Interviewer: The target is a glyoxalase-like domain-containing protein, with this sequence: MHVHIDAVDPEKMIRFWGGIPGGGGYSVGEATSPAVLPVVTVLVGTIAEQVQTLIAKGASLVEPHDGLHALMADPEGNRFVVVLDPDHEA

The starting minibinder is: SRRIMMALYEKKKKKYEALLKTSKNKEALREIERLLKELYDKIEYEDISSEEWLEIISQIFYYIWEAEQ

Structure prediction before any mutation:
């Protein structure tokens, strides 16, 4: 899936987004934001494990999460969602 | 898998039903309703791809956030 991220500091956001397993296919820049939230998928493992990894990279949890998804914010406060990949391996 | 796709759909449908009681953002609620109907139909009656599912789900999350504000 393609993810487009508006960024005030593109280099910082490229470093955050560029290392996320399941977060590929992103672009960072001043492009218009569509009516979507960026999505990070979990193909292997759990939502909780990915949330901990993302917190360690500078993200924050917006609300309590469950086993199907989590709502998070990147270091600049842009919201994104962590979901199980439809092809998730149990 | 259709099981995973439908599970998240059902959870967001319940969230939408709760938002109908609390949200003042009628435009966002209309978009959520439209997107949920489209998503259900595509999961049950069409050959939705994982990519298309993610695109619709991303919009649903966006409008749920809008409706909560």

All structures and binding outcomes here are computed predictions, not measurements.

How does a design with the binder replacements A7→I, K12→H, Q59→Y and Y63→V fare?

Designer: Predicted binding is far weaker, so the start remains the running best. Originally, A7 and K12 in helix 1 meet target L68 and H69, while Q59 and Y63 in helix 3 rest on target V36 and A35. The variant has no reliable placement, so its contacts cannot explain the loss.

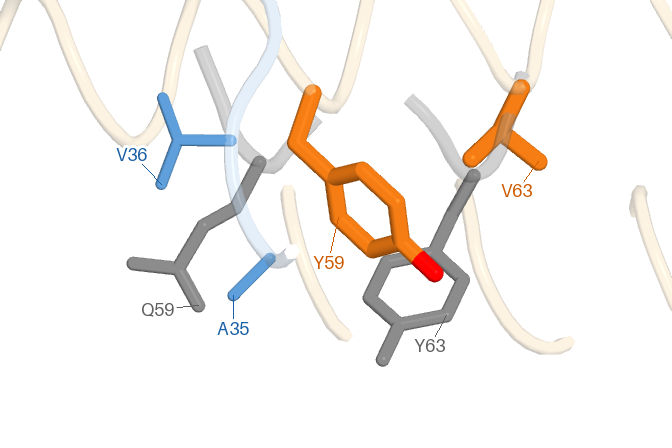
Q59→Y and Y63→V beside target A35 and V36, with old side chains gray, new ones orange and target residues blue. In every panel, a dashed line is a polar contact in that particular model; the text goes by what most predictions agree on, which may be fewer bonds.

Interviewer: What about K12→L with W65→Y?

Designer: The modelled interface improves greatly, and this becomes the running best. Position 12 gives up its hydrogen bond to target H69. In helix 3, W65 lies against target V62, L71 and R79, whereas tyrosine lies against L37 and L71. The smaller ring may fit better, though either replacement could be responsible.

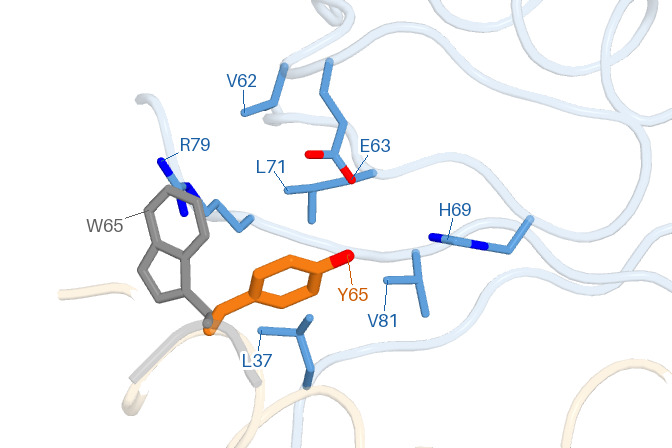
W65→Y among target L37, V62, L71 and R79.

Interviewer: And S1→W with W53→M?

Designer: That comes out far behind in the prediction, with no dependable binding position. In the running best, the backbone of terminal S1 bonds to target P86, and W53 in helix 3 covers target V83 and P86. Disturbing both may loosen the hold on that loop.

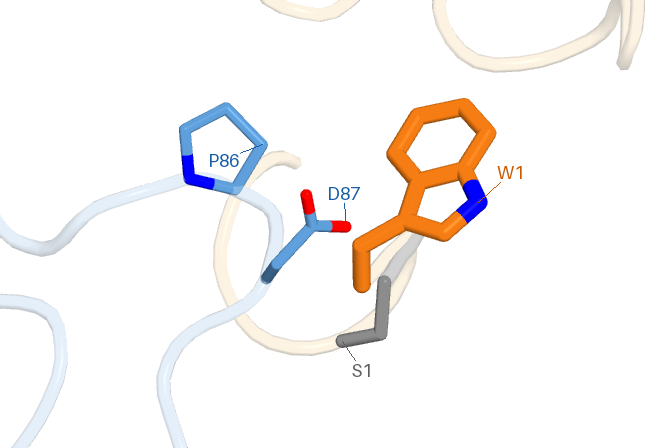
S1→W near target P86 and D87.

Interviewer: What do I48→L and I57→L do?

Designer: They are predicted to weaken binding. Loop position 48 still has no lasting contact, while L57 in helix 3 newly reaches target V83. Despite some gains elsewhere, binder I4, W53 and F61 lose target P86, V83 and L37, respectively, suggesting an unfavorable repacking.

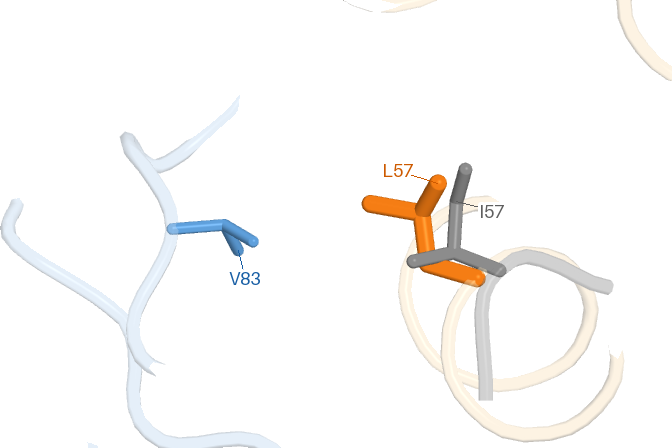
I57→L beside target V83.

Interviewer: Suppose I48→L and I57→L come with K11→S and L54→A?

Designer: Predicted binding is stronger, and all four carry forward. In helix 1, position 11 loses its salt bridge to target D66 and hydrogen bond to H69. In helix 3, position 54 moves from target T41 to V39, and L57 meets target V83. Binder L48 grazes target P86, and S50 gains a hydrogen bond to target D85. Since the leucine pair alone falls behind, one or both smaller side chains may let the helices settle better.

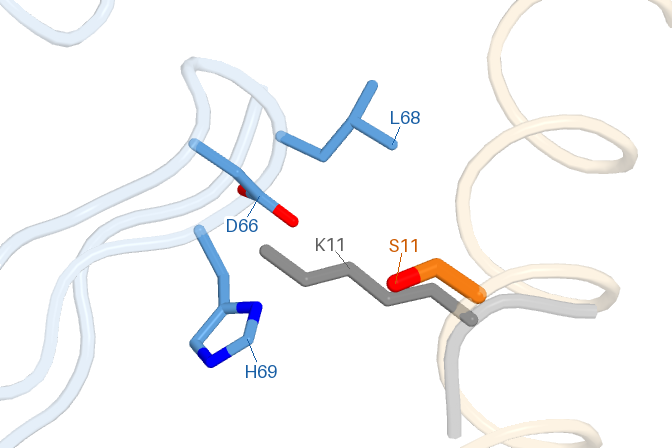
K11→S near target D66, L68 and H69.

Interviewer: How about L48→Y, A54→S, Y62→L and Y65→E?

Designer: The modelled interface deteriorates sharply. Y48 rests on target P86 and S54 stays on target V39, but L62 only brushes the loop where tyrosine covered target A35 and V36. E65 forms a salt bridge with target R79, replacing the hydrogen bond Y65 makes in the running best. Binder S58 also loses its backbone bond to target L37, so the new charge pair apparently cannot offset a looser hold on that loop.

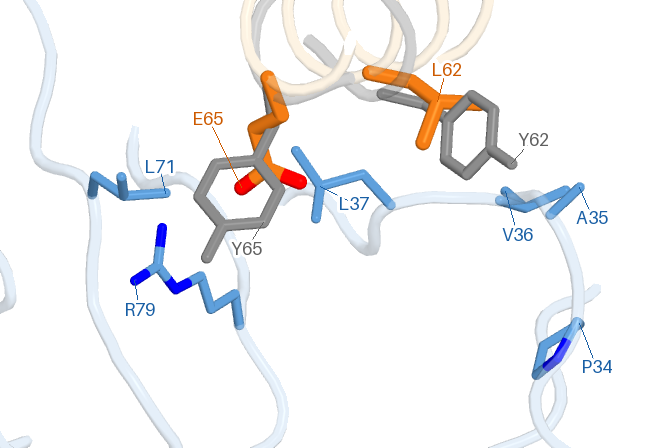
Y65→E and Y62→L with target A35, V36, L37 and R79.

Interviewer: What happens with I4→R and W53→F?

Designer: They are predicted to destabilize the complex substantially. I4 in helix 1 sits against target L84 and H88, which arginine merely skims. Phenylalanine keeps target P86 but lacks the ring NH that tryptophan now donates to the L84 backbone. Either loss could matter.

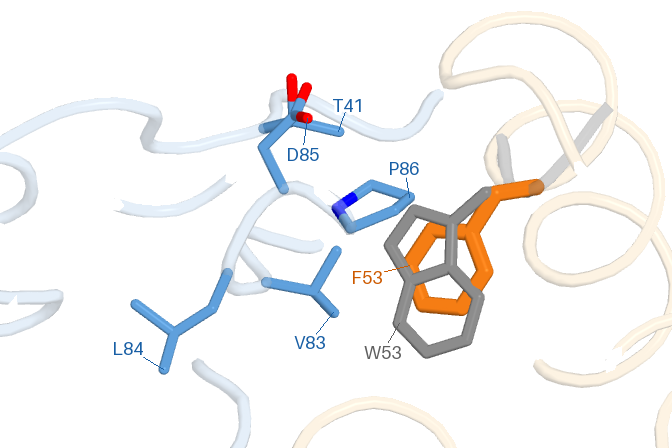
W53→F beside target V83, L84 and P86.

Interviewer: And E51→L with S58→Y?

Designer: Predicted binding is much weaker. Both sit in helix 3, where E51 loses its hydrogen bond to the backbone of target M1. Y58 touches target M1, V36 and L37, but the backbone bond to L37 disappears, perhaps because the bulky ring holds the chains apart.

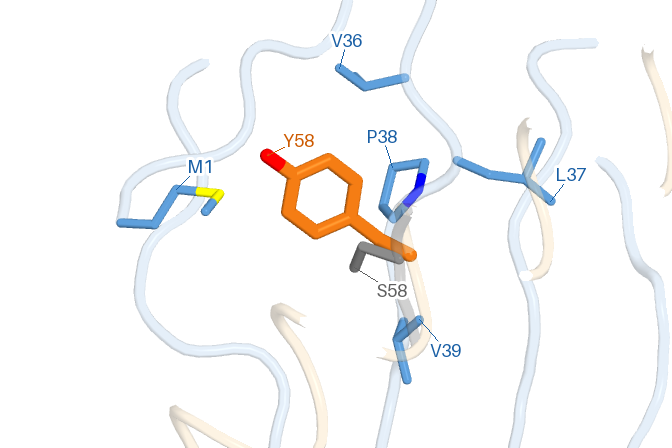
S58→Y among target M1, V36 and L37.

Interviewer: Where do L48→R, E55→M, L57→Y and Y62→G lead?

Designer: This design falls far behind in the prediction and cannot be placed with confidence. L48 and E55 have only marginal contacts to lose, but L57 covers target V83, and Y62 covers target A35 and V36. Tyrosine might crowd the former site, while glycine removes a ring and may soften the helix.

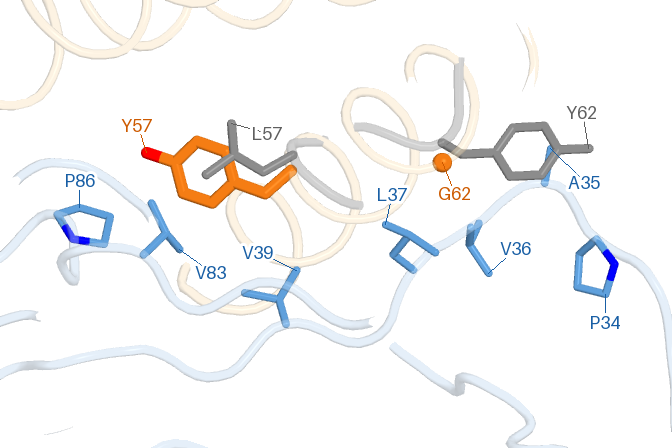
L57→Y and Y62→G with target A35, V36 and V83.

Interviewer: What about W53→F with L57→I?

Designer: The pair is predicted to weaken binding greatly. The hydrogen bond to target L84 goes again, I57 only grazes target V39 and V83, and binder F61 loses V83. Isoleucine branches nearer the backbone than leucine and may fill this space less well.

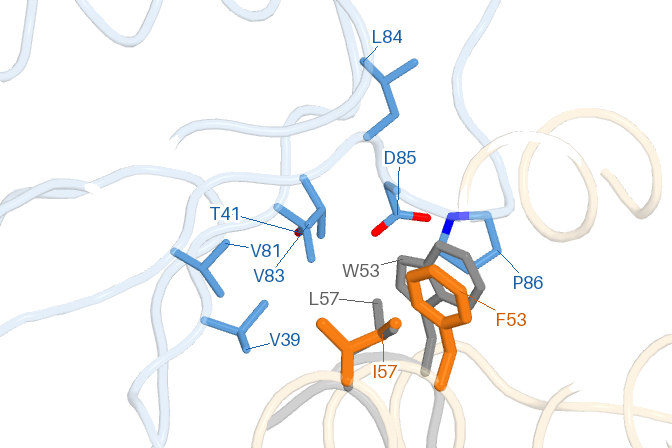
W53→F and L57→I near target V39, V83, L84 and P86.

Interviewer: And W53→F with A54→K?

Designer: The modelled interface deteriorates markedly. Lysine keeps target V39, adds T41 and bonds to the backbone of target G22, yet F53 again lacks the bond to target L84. That recurring loss points toward a need for tryptophan, although W53→F never appears alone.

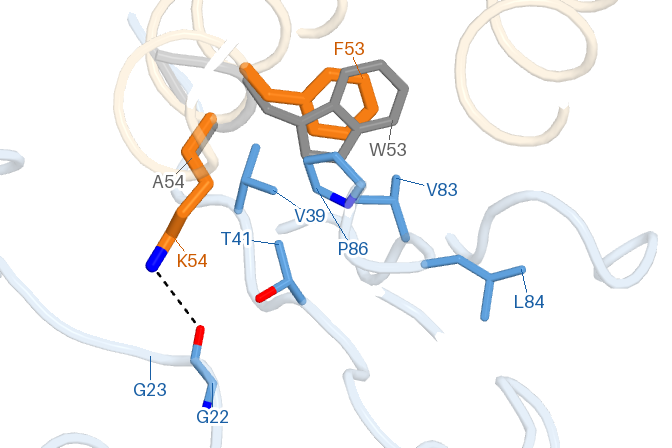
A54→K and W53→F with target G22, V39, T41 and L84.

Interviewer: How do S1→T and F61→Y fare?

Designer: Predicted binding is far weaker, and the contacts do not readily explain it. T1 keeps the backbone bond to target P86. In helix 3, Y61 retains target H69, V81 and V83 and adds L37, while binder L8 loses target L68. Burying a hydroxyl among mostly nonpolar residues is one possible cost.

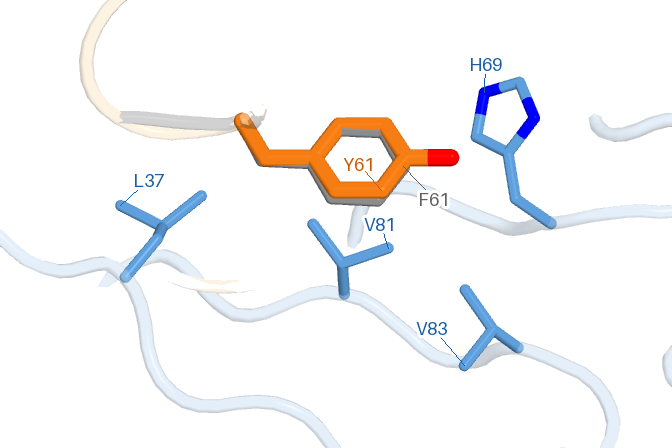
F61→Y among target L37, H69, V81 and V83.

Interviewer: What comes of Q59→R with E68→P?

Designer: It comes out ahead in the prediction and becomes the running best. R59 skims target A35 and V36, much as glutamine skimmed V36, and binder loop position 68 has no lasting contact either way. The benefit may be indirect: binder K15 and F61 gain packing on target H69 and V39, respectively, and Y65 gains a hydrogen bond to H69.

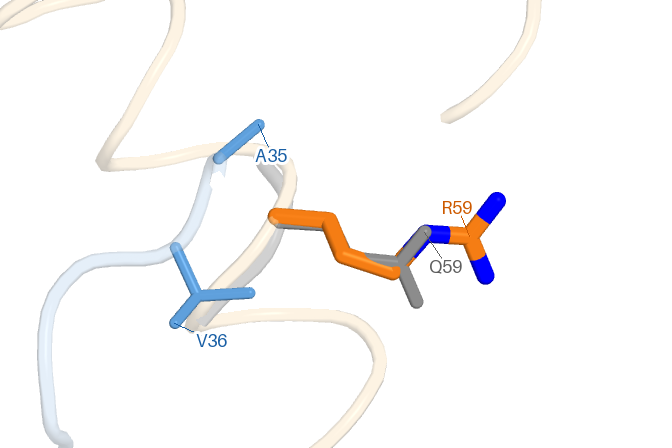
Q59→R beside target A35 and V36.

Interviewer: And M5→S with L57→F?

Designer: They are predicted to destabilize the complex considerably. M5 in helix 1 rests on target P86, which serine hardly reaches. F57 stays on target V83, but binder A54 and F61 both lose target V39. Despite gains elsewhere, the larger ring may displace its neighbors.

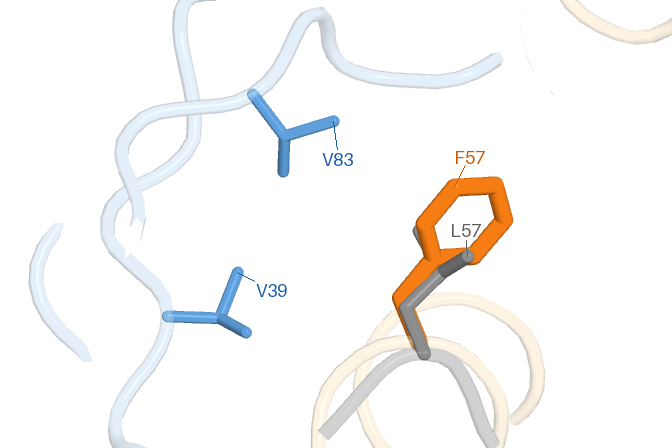
L57→F beside target V39 and V83.

Interviewer: What about S50→F and Y62→F?

Designer: Predicted binding is weaker. In helix 3, position 50 trades its hydrogen bond to target D85 for packing on T41, and binder A54 loses target V39. F62 still covers target A35 and V36, so position 50 is the likelier cause, though it is not isolated.

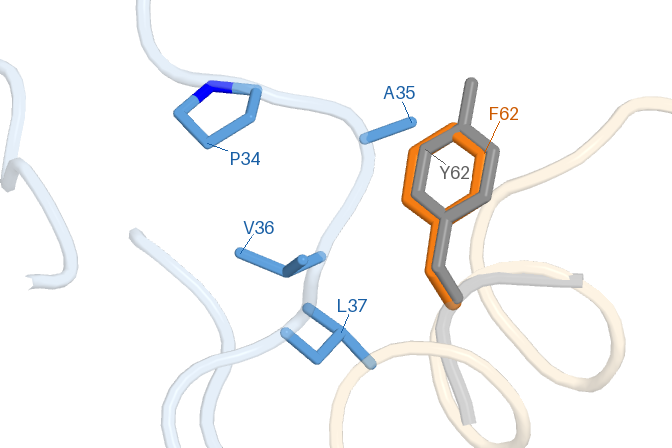
Y62→F with target P34, A35, V36 and L37.

Interviewer: How does M5→A with F61→L do?

Designer: The modelled interface deteriorates severely. Alanine no longer reaches target P86. F61 spans target L37, V39, H69, V81 and V83, whereas leucine keeps only L37 and V81. Both smaller side chains probably leave nonpolar surface uncovered.

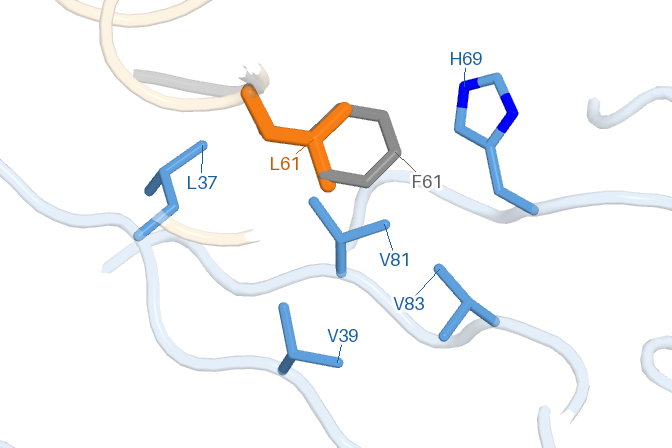
F61→L among target L37, V39, H69, V81 and V83.

Interviewer: And S49→M with F61→R?

Designer: That lands far behind in the prediction, without a trustworthy bound arrangement. Loop residue S49 only brushes target P86 beforehand, so the more plausible problem is putting a charge into the largely hydrophobic site that F61 fills.

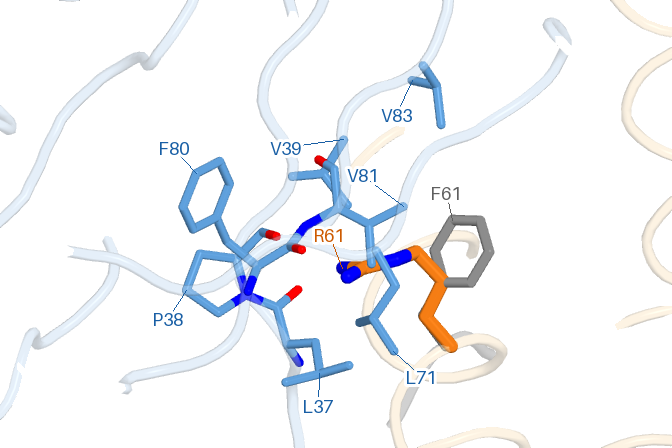
F61→R, laid onto the earlier design's pose, near target L37, V39, V81 and V83.

Interviewer: What happens with A7→L, E51→K, S58→R and F61→N?

Designer: Predicted binding is much weaker, and the placement is uncertain. A7 and E51 are peripheral in the running best, but S58 bonds to the backbone of target L37, and F61 covers the neighboring strands. Bulky arginine and small, polar asparagine could disrupt those contacts.

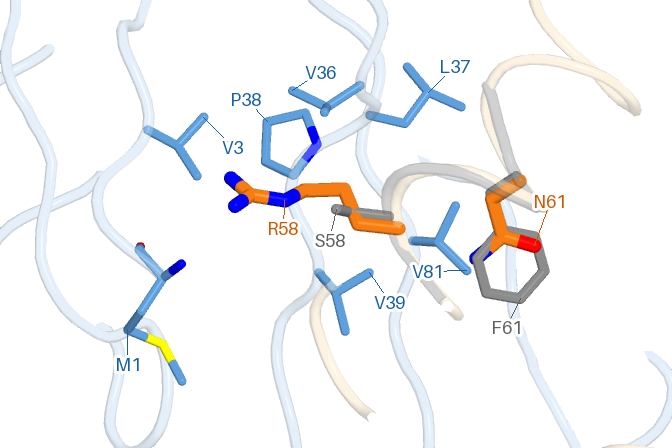
F61→N and S58→R, laid onto the earlier design's pose, near target V36, L37, V39 and V81.

Interviewer: What about S1→V with S50→Y?

Designer: These are predicted to weaken binding sharply. V1 loses the backbone bond to target P86, Y50 exchanges the hydrogen bond to target D85 for contact with T41, and binder I4 loses target H88. Together they appear to loosen the grip on the loop around P86.

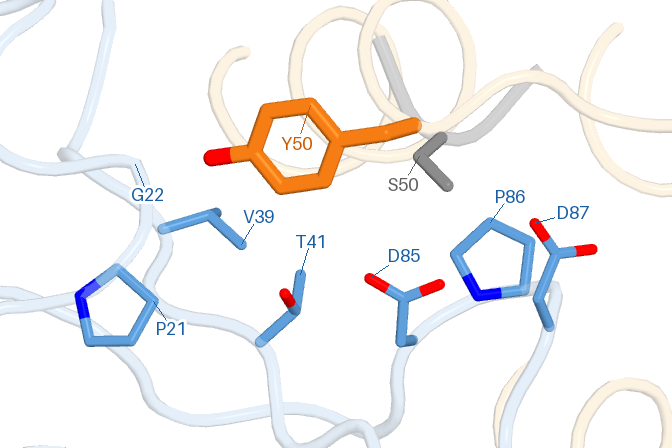
S50→Y near target T41, D85 and P86.

Interviewer: Which design is best overall?

Designer: The one carrying K11→S, K12→L, I48→L, L54→A, I57→L, Q59→R, W65→Y and E68→P. Its predicted binding is far stronger than the start's, and its interface is modelled with confidence.

Its sequence is: SRRIMMALYESLKKKYEALLKTSKNKEALREIERLLKELYDKIEYEDLSSEEWAEILSRIFYYIYEAPQ

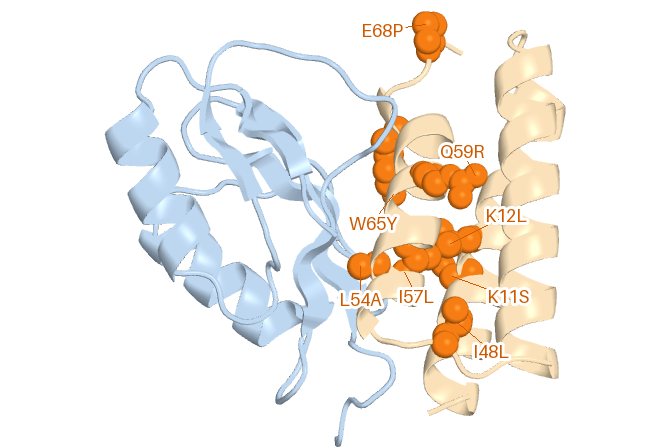
The whole final complex, with the target pale blue, the binder pale orange and side chains that differ from the start as orange spheres.

Interviewer: What does this target want from a binder?

Designer: The predictions favor a closely fitted nonpolar center on helix 3: F61 across target L37, V39, H69, V81 and V83, with L57 on target V83 and a small A54 on target V39. Beside it, they favor aromatic Y62 over target A35 and V36, and a compact S58 whose backbone bonds to target L37. Binder Y65 hydrogen-bonds to target E63 and H69, and binder E66 pairs with target R79.

Around target P86, they favor W53 bonding to the target L84 backbone, S50 bonding to target D85, a backbone bond from S1, and nonpolar packing by I4 and M5.

They disfavor designs that replace F61 or W53, enlarge S50 or S58, shorten M5, put a ring at 57 or remove the ring at 62. Because the replacements always come in groups, each of these preferences is an inference.